Q: The site on RelE, a bacterial addiction module toxin, mixes greasy side chains with charged ones. How can a nanobody cover the first kind without leaving the second short of water or partners? Here are the sequences.

Target: MEIITKTQFEKDIKKLKKRRKDFPKLEVILQKLISGEGLEGSYRTHPLVGNWRPCWELHIEPDWLLIYYLDIEADQLILYRSGTHSDLF

Starting nanobody: EVQLVESGGGVVQPGGSLRLSCAASGFAFSVSRMYWYRQAAGIERELIASIFLNFEPDYVDSVKGRFTISRDNSENTMYLQMNSLRAEDTGLYYCATRPYLGGELLDVWGQGTLVTVSS

A model of the two together, with the target as the first chain:
């Protein structure tokens, strides 16, 4: 599976690094996404609507989100954004 | 089933270069953080470099500017290009990773490849 990072995602990661966020949590979630293993309900994974379609959102922590699209047909995981609700909305 | 196999070690003169490889299998390589460690005789293993996705790699100060970590996701292989080698770089070089499998983070190491910088 190909991993595609949007430019804004890369900027988001730099910001999260400066905040000293627990990156192992993000690393684990990415591994779960591409393995096809189920995600725990605590992530509250759901599709986004409107201009965010066809992206999905999950919660790495209560106020740490990942916005992504898993394109099964193209065999790609596209990483759009990561940050707090305030950062992203 | 998770396997890491290092290669490319050898004997080199000071100032020389070596390229180490780490062939990986049995886990989601492309989204895993990969690490290089080294161990000199009588010393604990030292983390020297790590790489995650396409982001700027992290290095310990003693190798900055001399070593370059890279990865090739199509080959499931990580590399360490070592330039301007010094006697103190002599040691056993390991690749490592922490894959999430079976509901837990594992701690996986290769067998190591020996680098000797001859004086």
């Amino acid at each position: 599976m190909e991993i595609i990072t949007k430019t804004q995602f890369e900027k988001d990661i730099k910001k999260l690094k400066k905040r000293r966020k627990d990156f192992p949590k993000l690393e684990v979630i990415l591994q779960k996404l591409i393995s096809g293993e189920g995600l725990e309900g605590s992530y509250r994974t759901h599709p986004l609507v409107g201009n965010w379609r066809p992206c999905w959102e999950l919660h790495i922590e209560p106020d740490w989100l990942l916005i992504y699209y898993l394109d099964i047909e193209a065999d790609q995981l596209i990483l759009y954004r990561s940050g707090t609700h305030s950062d992203l909305f | 089933e998770v396997q890491l196999v290092e290669s490319g070690g050898g004997v080199v003169q000071p100032g020389g270069s070596l390229r180490l490889s780490c062939a990986a299998s049995g886990f989601a390589f492309s989204v895993s953080r990969m690490y290089w460690y080294r161990q000199a005789a009588g010393i604990e293993r030292e983390l020297i470099a790590s790489i995650f996705l396409n982001f700027e790699p992290d290095y310990v100060d003693s190798v900055k500017g001399r070593f370059t970590i890279s990865r090739d996701n199509s080959e499931n292989t990580m590399y360490l290009q070592m330039n301007s080698l010094r006697a103190e770089d002599t040691g056993l070089y390991y690749c490592a990773t922490r894959p999430y499998l079976g509901g837990e983070l594992l701690d996986v190491w290769g067998q190591g490849t020996l680098v000797t910088v001859s004086s």

A: The starting binder uses both kinds of chemistry. Its A28 and V31 lie against target I34, F52 against target E27 and L30, F55 against target F9, E10 and I13, and Y100 against target V28 and K32. Binder R33 and D58 form salt bridges with target E27 and K17, respectively. Numbering is sequential along each chain and follows no antibody scheme. Every structure and outcome here is a computer prediction, not a measurement.

Q: How does E56G with D58E, both in CDR2, look for binding?

A: Promising: predicted binding improves, and this becomes the working design. The longer E58 keeps the salt bridge to target K17, while position 56 only grazes that lysine before and after. Binder F52 gains packing on target F23 and L26, though binder N54 loses its hydrogen bonds. Neither edit can be credited alone.

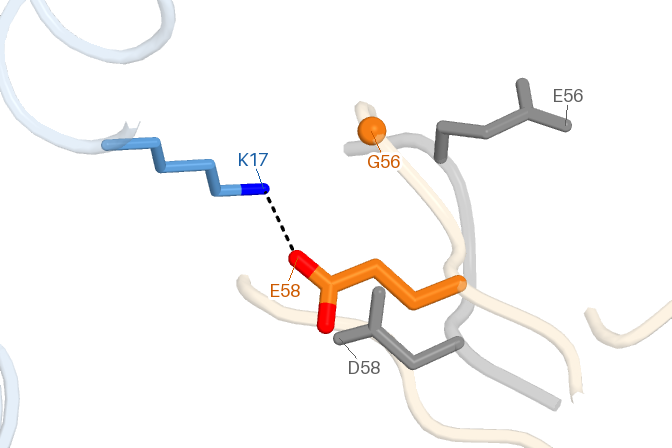
D58E and E56G near target K17, with old side chains gray, new ones orange and target residues blue. Each close-up shows one of several predicted models, with close polar atoms joined by dashes; only those that persist from model to model count as bonds in the text.

Q: Is the variant with S30R and R98T predicted to improve on the working design?

A: No, it is a large step backward. In CDR1, R30 gains packing on target I3 and a hydrogen bond to the backbone of M1. In CDR3, T98 gives up a faint contact with target Q31. Binder R33 also loses its salt bridge to target E27, which may outweigh the new contacts.

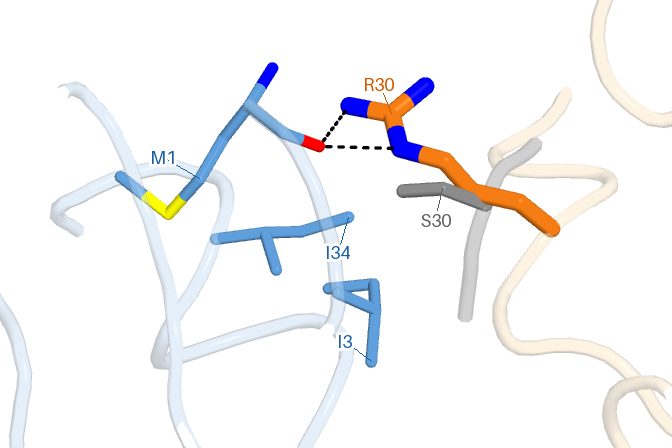
S30R beside target M1, I3 and I34.

Q: Tell me whether S30G with F52W affects binding.

A: It seems to: computed binding improves, and both edits carry forward. W52 keeps the phenylalanine's contacts with target F23, L26, E27 and L30 and also reaches I13. Its larger ring plausibly fills this mostly hydrophobic patch better, although G30, which only brushes target I3, may contribute. Hydrogen bonds also appear between binder N54 and target T5, and between binder R98 and target Q31.

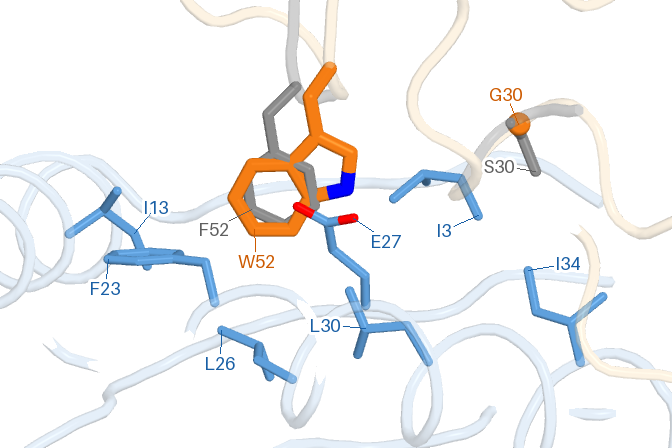
F52W and S30G with target I3, I13, F23, L26, E27, L30 and I34.

Q: Gain, loss or no change from P99Y with Y100M?

A: A large predicted loss. In CDR3, M100 still meets target V28 but lacks the tyrosine's packing on K32 and backbone hydrogen bond to Q31. Binder position 99 stays marginal. A flexible thioether may cover this helix less well than a broad ring.

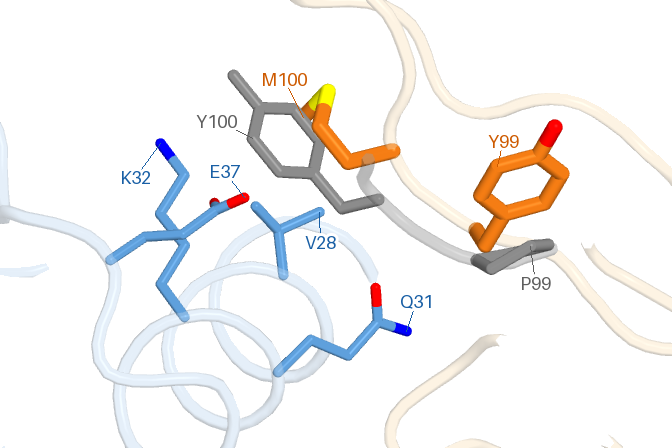
Y100M and P99Y near target V28, Q31, K32 and E37.

Q: Quick question: do W52F and E58D make it bind better?

A: No, it is expected to bind worse. D58 forms a salt bridge with target K17, which E58 only skims in the current working design, but the smaller F52 no longer reaches target I13. The hydrogen bonds from binder N54 to target T5 and binder R98 to target Q31 go too. This fits a preference for tryptophan without isolating it.

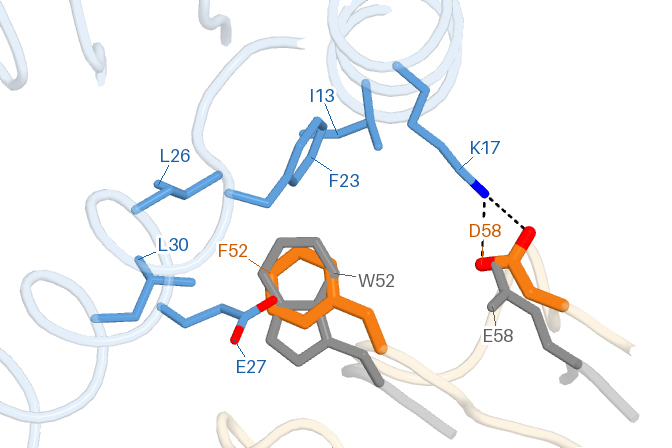
W52F and E58D with target I13, K17, F23, L26, E27 and L30.

Q: How do A28P and N54P look?

A: Poor; modelled binding deteriorates sharply. P28 adds contact with target Q31, and P54 rests on target F9, E10 and I13. But proline cannot donate hydrogen bonds, and those to target T5 and E10 vanish, as does binder R33's salt bridge. Extra packing apparently fails to compensate.

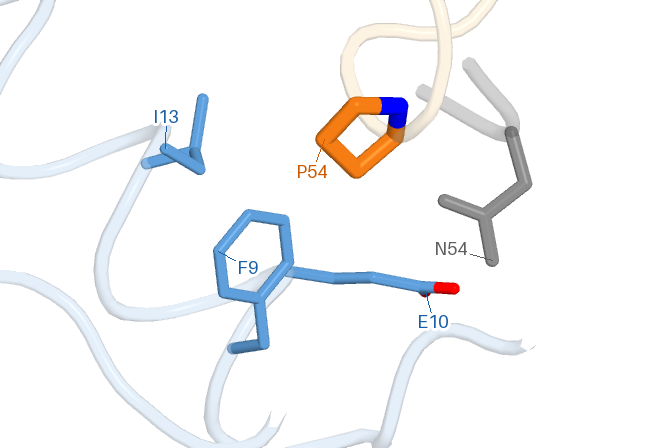
N54P near target F9, E10 and I13, with the old binder laid onto the new pose.

Q: Would R98P with G102L be an improvement on the working design?

A: No, a predicted step backward. Neither new residue holds a steady contact, and R98's backbone hydrogen bond to target Q31 is gone. Binder Y100 shifts from target V28 and Q31 toward P24 and E27. Adding a proline and removing a glycine may reshape CDR3.

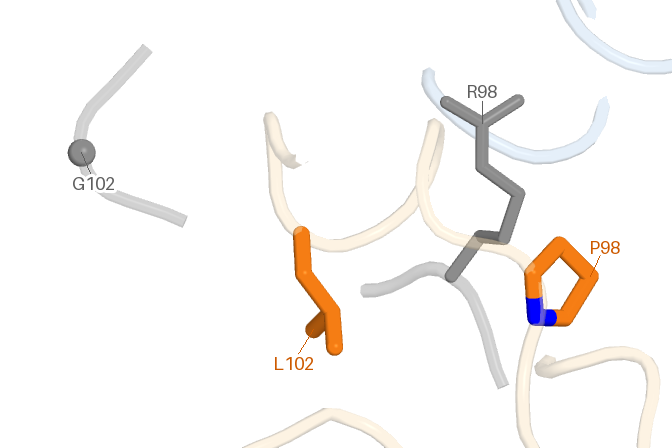
R98P and G102L, with no target residue close enough to be drawn.

Q: Tell me whether S32Y with R33K changes how the target is bound.

A: It appears to: predicted binding weakens greatly. Y32 packs against target E27 and Q31 and hydrogen bonds to the latter. K33 keeps the positive charge, yet trades the salt bridge with target E27 for a backbone hydrogen bond and sits near target K17, where repulsion is plausible. Binder A28 and V31 also lose packing on target I34 and I3, respectively.

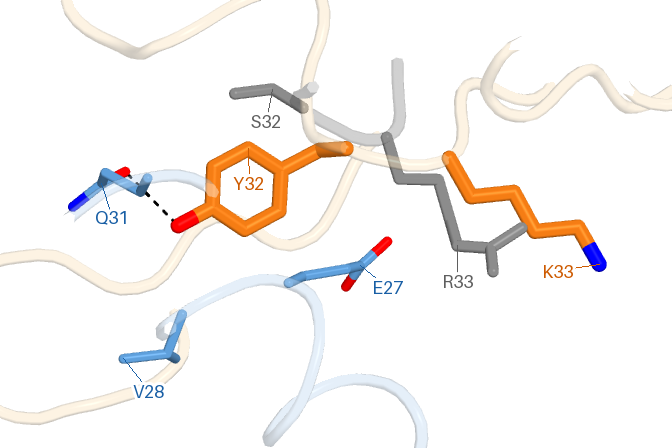
S32Y and R33K beside target E27, V28 and Q31.

Q: Gain, loss or no change from R98Y with L105M?

A: A heavy loss in the prediction. Y98 lacks the backbone hydrogen bond to target Q31, while M105, like the leucine, hardly reaches target V28. Binder W52 also slips off target I13. These modest changes don't fully explain so large a drop.

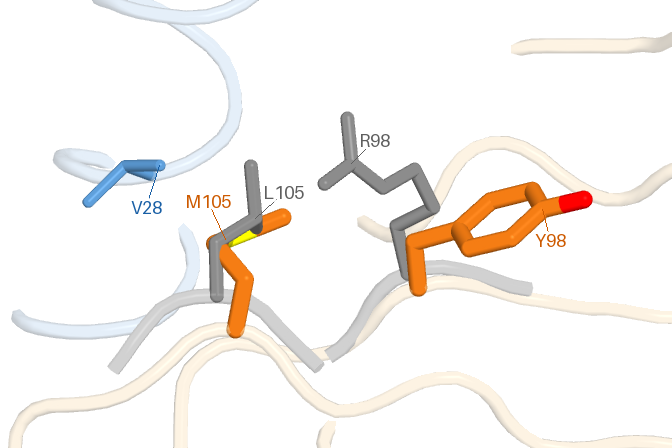
R98Y and L105M near target V28.

Q: Does W52F with N54S make it bind better?

A: No, computed binding is much worse. F52 again falls short of target I13, and the short serine makes neither of the asparagine's hydrogen bonds to target T5 and E10. The drop exceeds that of the earlier W52F variant, suggesting that N54 matters, though the two also differ at binder position 58.

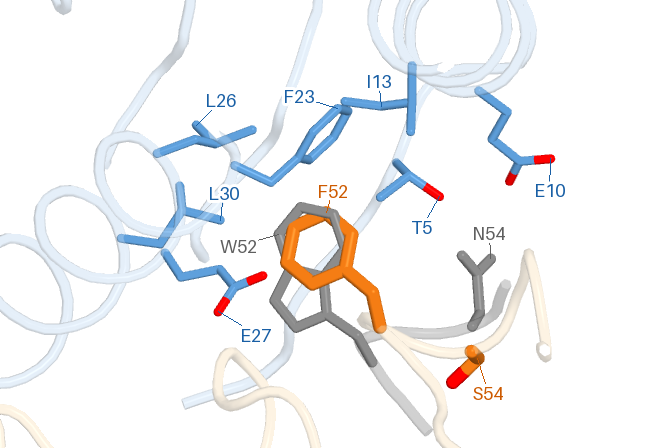
W52F and N54S with target T5, E10, I13, F23, L26, E27 and L30.

Q: How does A28H with N54H look for binding?

A: Poor; predicted binding declines. H28 lies against target I34 as the alanine does. H54 keeps a hydrogen bond to target E10 but only packs against T5, so its ring may be a partial substitute for the amide.

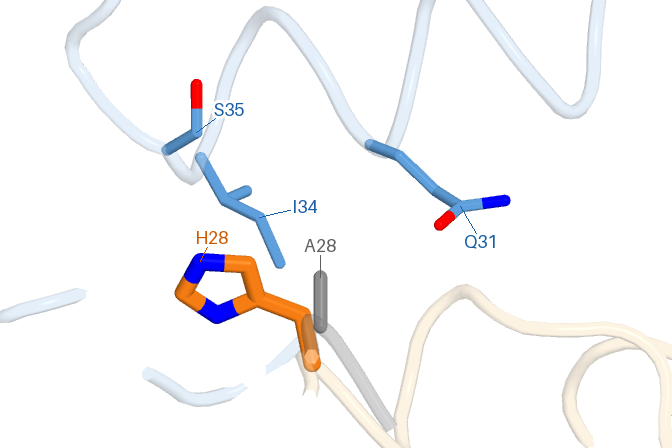
A28H beside target Q31, I34 and S35.

Q: Is R33H with W52V predicted to beat the working design?

A: No, it falls far behind. The binder cannot be placed reliably, so its new contacts are unknown. The edits remove both the arginine that pairs with target E27 and the large ring covering the neighboring hydrophobic patch, and either could be costly.

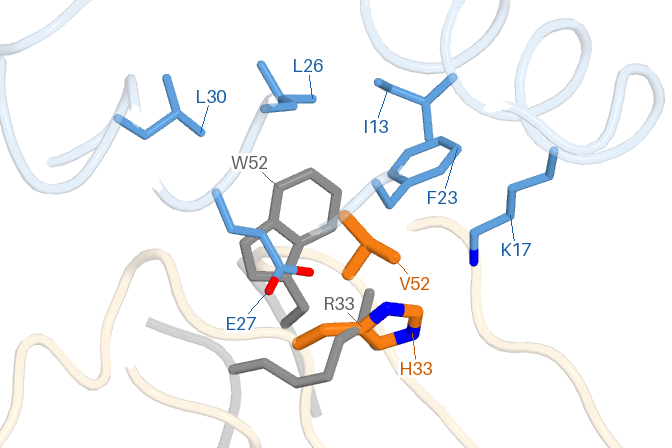
W52V and R33H with target I13, K17, F23, L26, E27 and L30.

Q: Tell me whether G30I with P99H affects binding.

A: It seems to: modelled binding weakens substantially. I30 gains packing on target M1 and I3, H99 stays at the fringe of target Q31, and binder R98 gains a salt bridge to target E27. Against that, binder W52 loses target I13. The contacts don't readily account for this result.

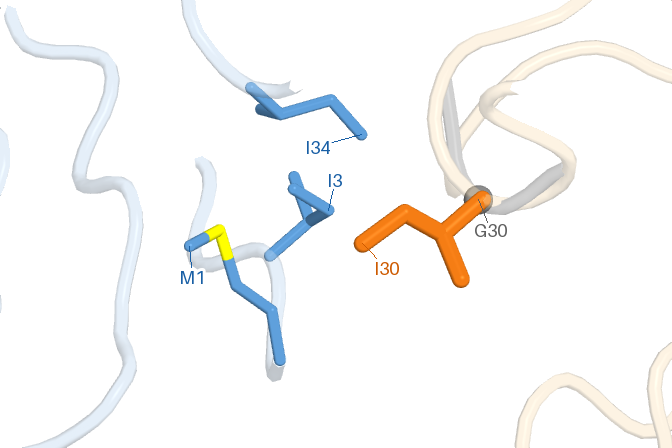
G30I beside target M1, I3 and I34.

Q: Gain, loss or no change from N54V with R98S?

A: A large computed loss. V54 touches target T5 and E10, but its side chain cannot hydrogen bond to them, and S98 loses the backbone hydrogen bond to target Q31. Binder R33, W52 and F55 each shed some packing too. Covering polar groups without offering a partner may be part of the cost.

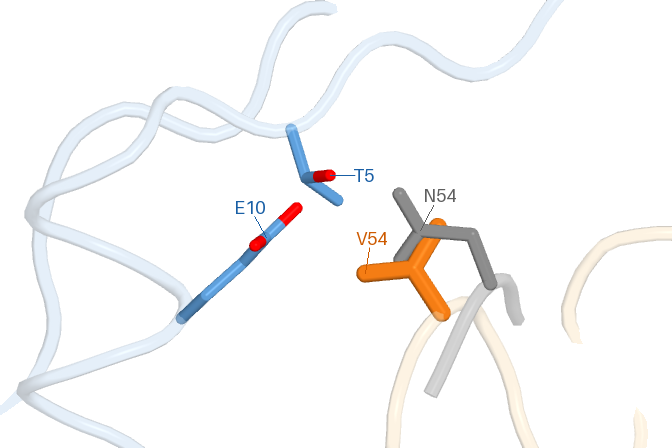
N54V beside target T5 and E10.

Q: Do S32L and Y100Q make it bind better?

A: No, it is predicted to bind far worse. L32 only grazes target E27 and Q31. Q100 retains packing on target V28 and the backbone hydrogen bond to Q31, but loses K32, whose long side chain may favor a ring to lie against. Binder R33's salt bridge and R98's backbone hydrogen bond also disappear.

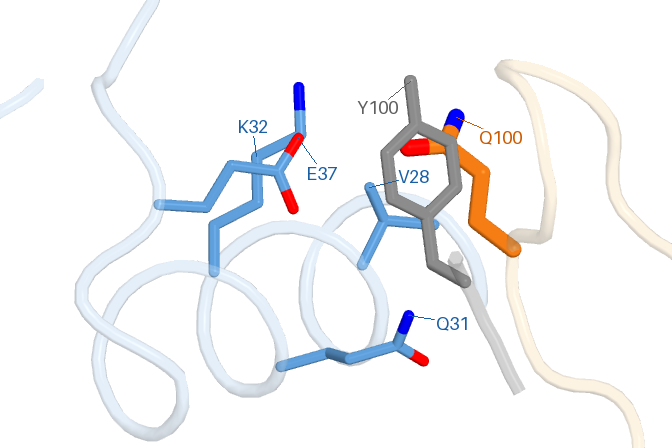
Y100Q near target V28, Q31, K32 and E37.

Q: How do F55Y and Y100N look?

A: Very poor; expected binding deteriorates steeply, and there is no trustworthy pose to inspect. Y55 adds a hydroxyl to a ring that otherwise sits against target F9, E10 and I13, while N100 removes the ring covering target V28 and K32. Either might be responsible.

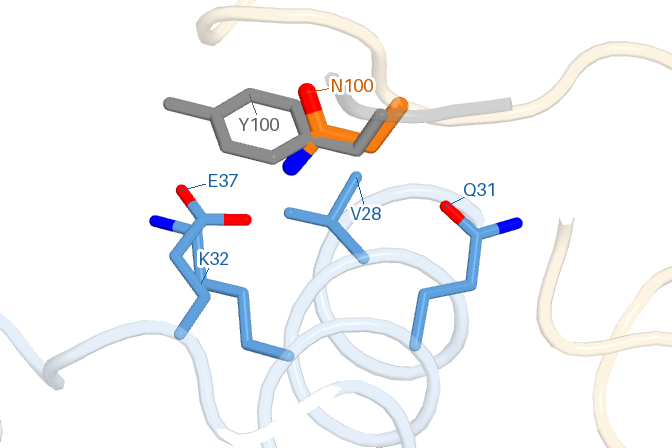
Y100N with target V28, Q31, K32 and E37.

Q: Is V31W with R98P an improvement on the working design?

A: No, a major predicted step backward, with the binder's placement uncertain. V31 nestles among target I3, L30, Q31 and I34, where tryptophan may be too bulky. R98P also appears in an earlier losing variant, so the blame cannot be assigned to V31W alone.

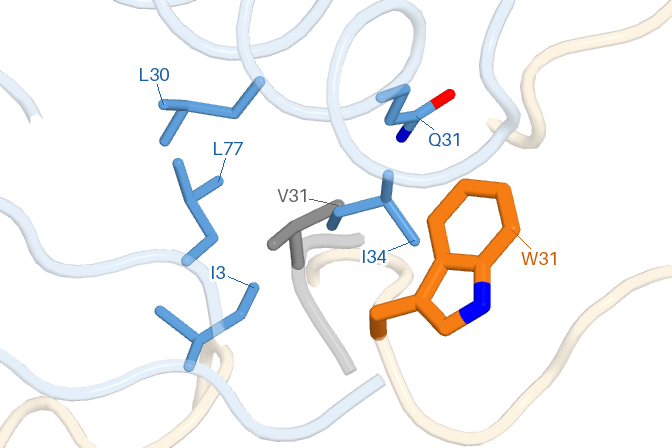
V31W with target I3, L30, Q31, I34 and L77.

Q: Tell me whether G56E with P57T affects binding.

A: It seems to: predicted binding improves, and both edits are kept. Where glycine has no lasting contact, E56 packs against target K17 and forms a salt bridge, though binder N54 loses its hydrogen bond to target T5. Binder position 57 stays clear of the target. Since E56 scarcely meets K17 in the starting design, its value probably depends on the surrounding loop, which replacing the proline may loosen.

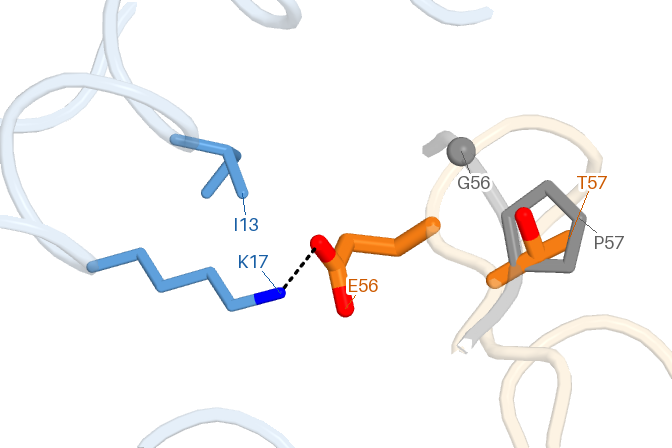
G56E and P57T near target I13 and K17, with the old binder laid onto the new pose.

Q: Which design ranks highest overall?

A: That last variant, which differs from the start by S30G, F52W, P57T and D58E. Its predicted binding is far better than the start's, and its interface is modelled with confidence.

Its sequence: EVQLVESGGGVVQPGGSLRLSCAASGFAFGVSRMYWYRQAAGIERELIASIWLNFETEYVDSVKGRFTISRDNSENTMYLQMNSLRAEDTGLYYCATRPYLGGELLDVWGQGTLVTVSS

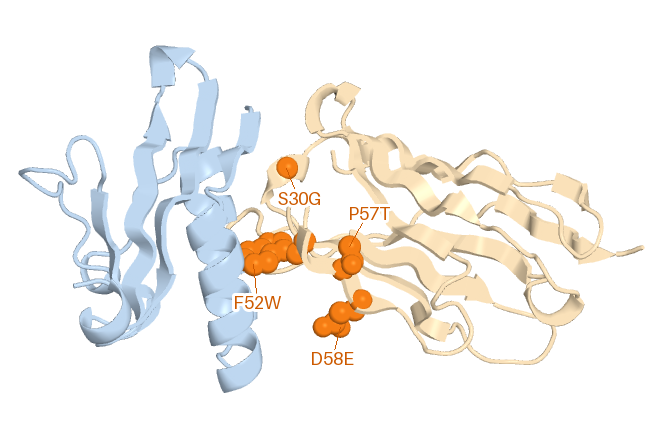
The whole final complex, with the target pale blue, the binder pale orange and side chains that differ from the start as orange spheres.

Q: What does this target want from a binder?

A: The predictions favor hydrophobic packing bordered by matched charges. On the binder, that means a compact V31 among target I3, L30 and I34, a large aromatic W52 reaching from target I13 to L30, F55 against target F9 and I13, and Y100 across target V28, Q31 and K32. Binder A28, L53 and L105 add packing on target I34, F9 and V28, respectively. For the charges, they favor arginine at binder position 33 facing target E27, and glutamates at 56 and 58 facing target K17.

They disfavor variants that shrink the rings at binder positions 52 or 100, add bulk at 30 to 32, or replace R33, N54, R98 or P99. Because the edits come in pairs, each of these preferences is an inference. New contacts are generally a poor trade here when they come at the expense of the aromatic packing or the salt bridge to target E27.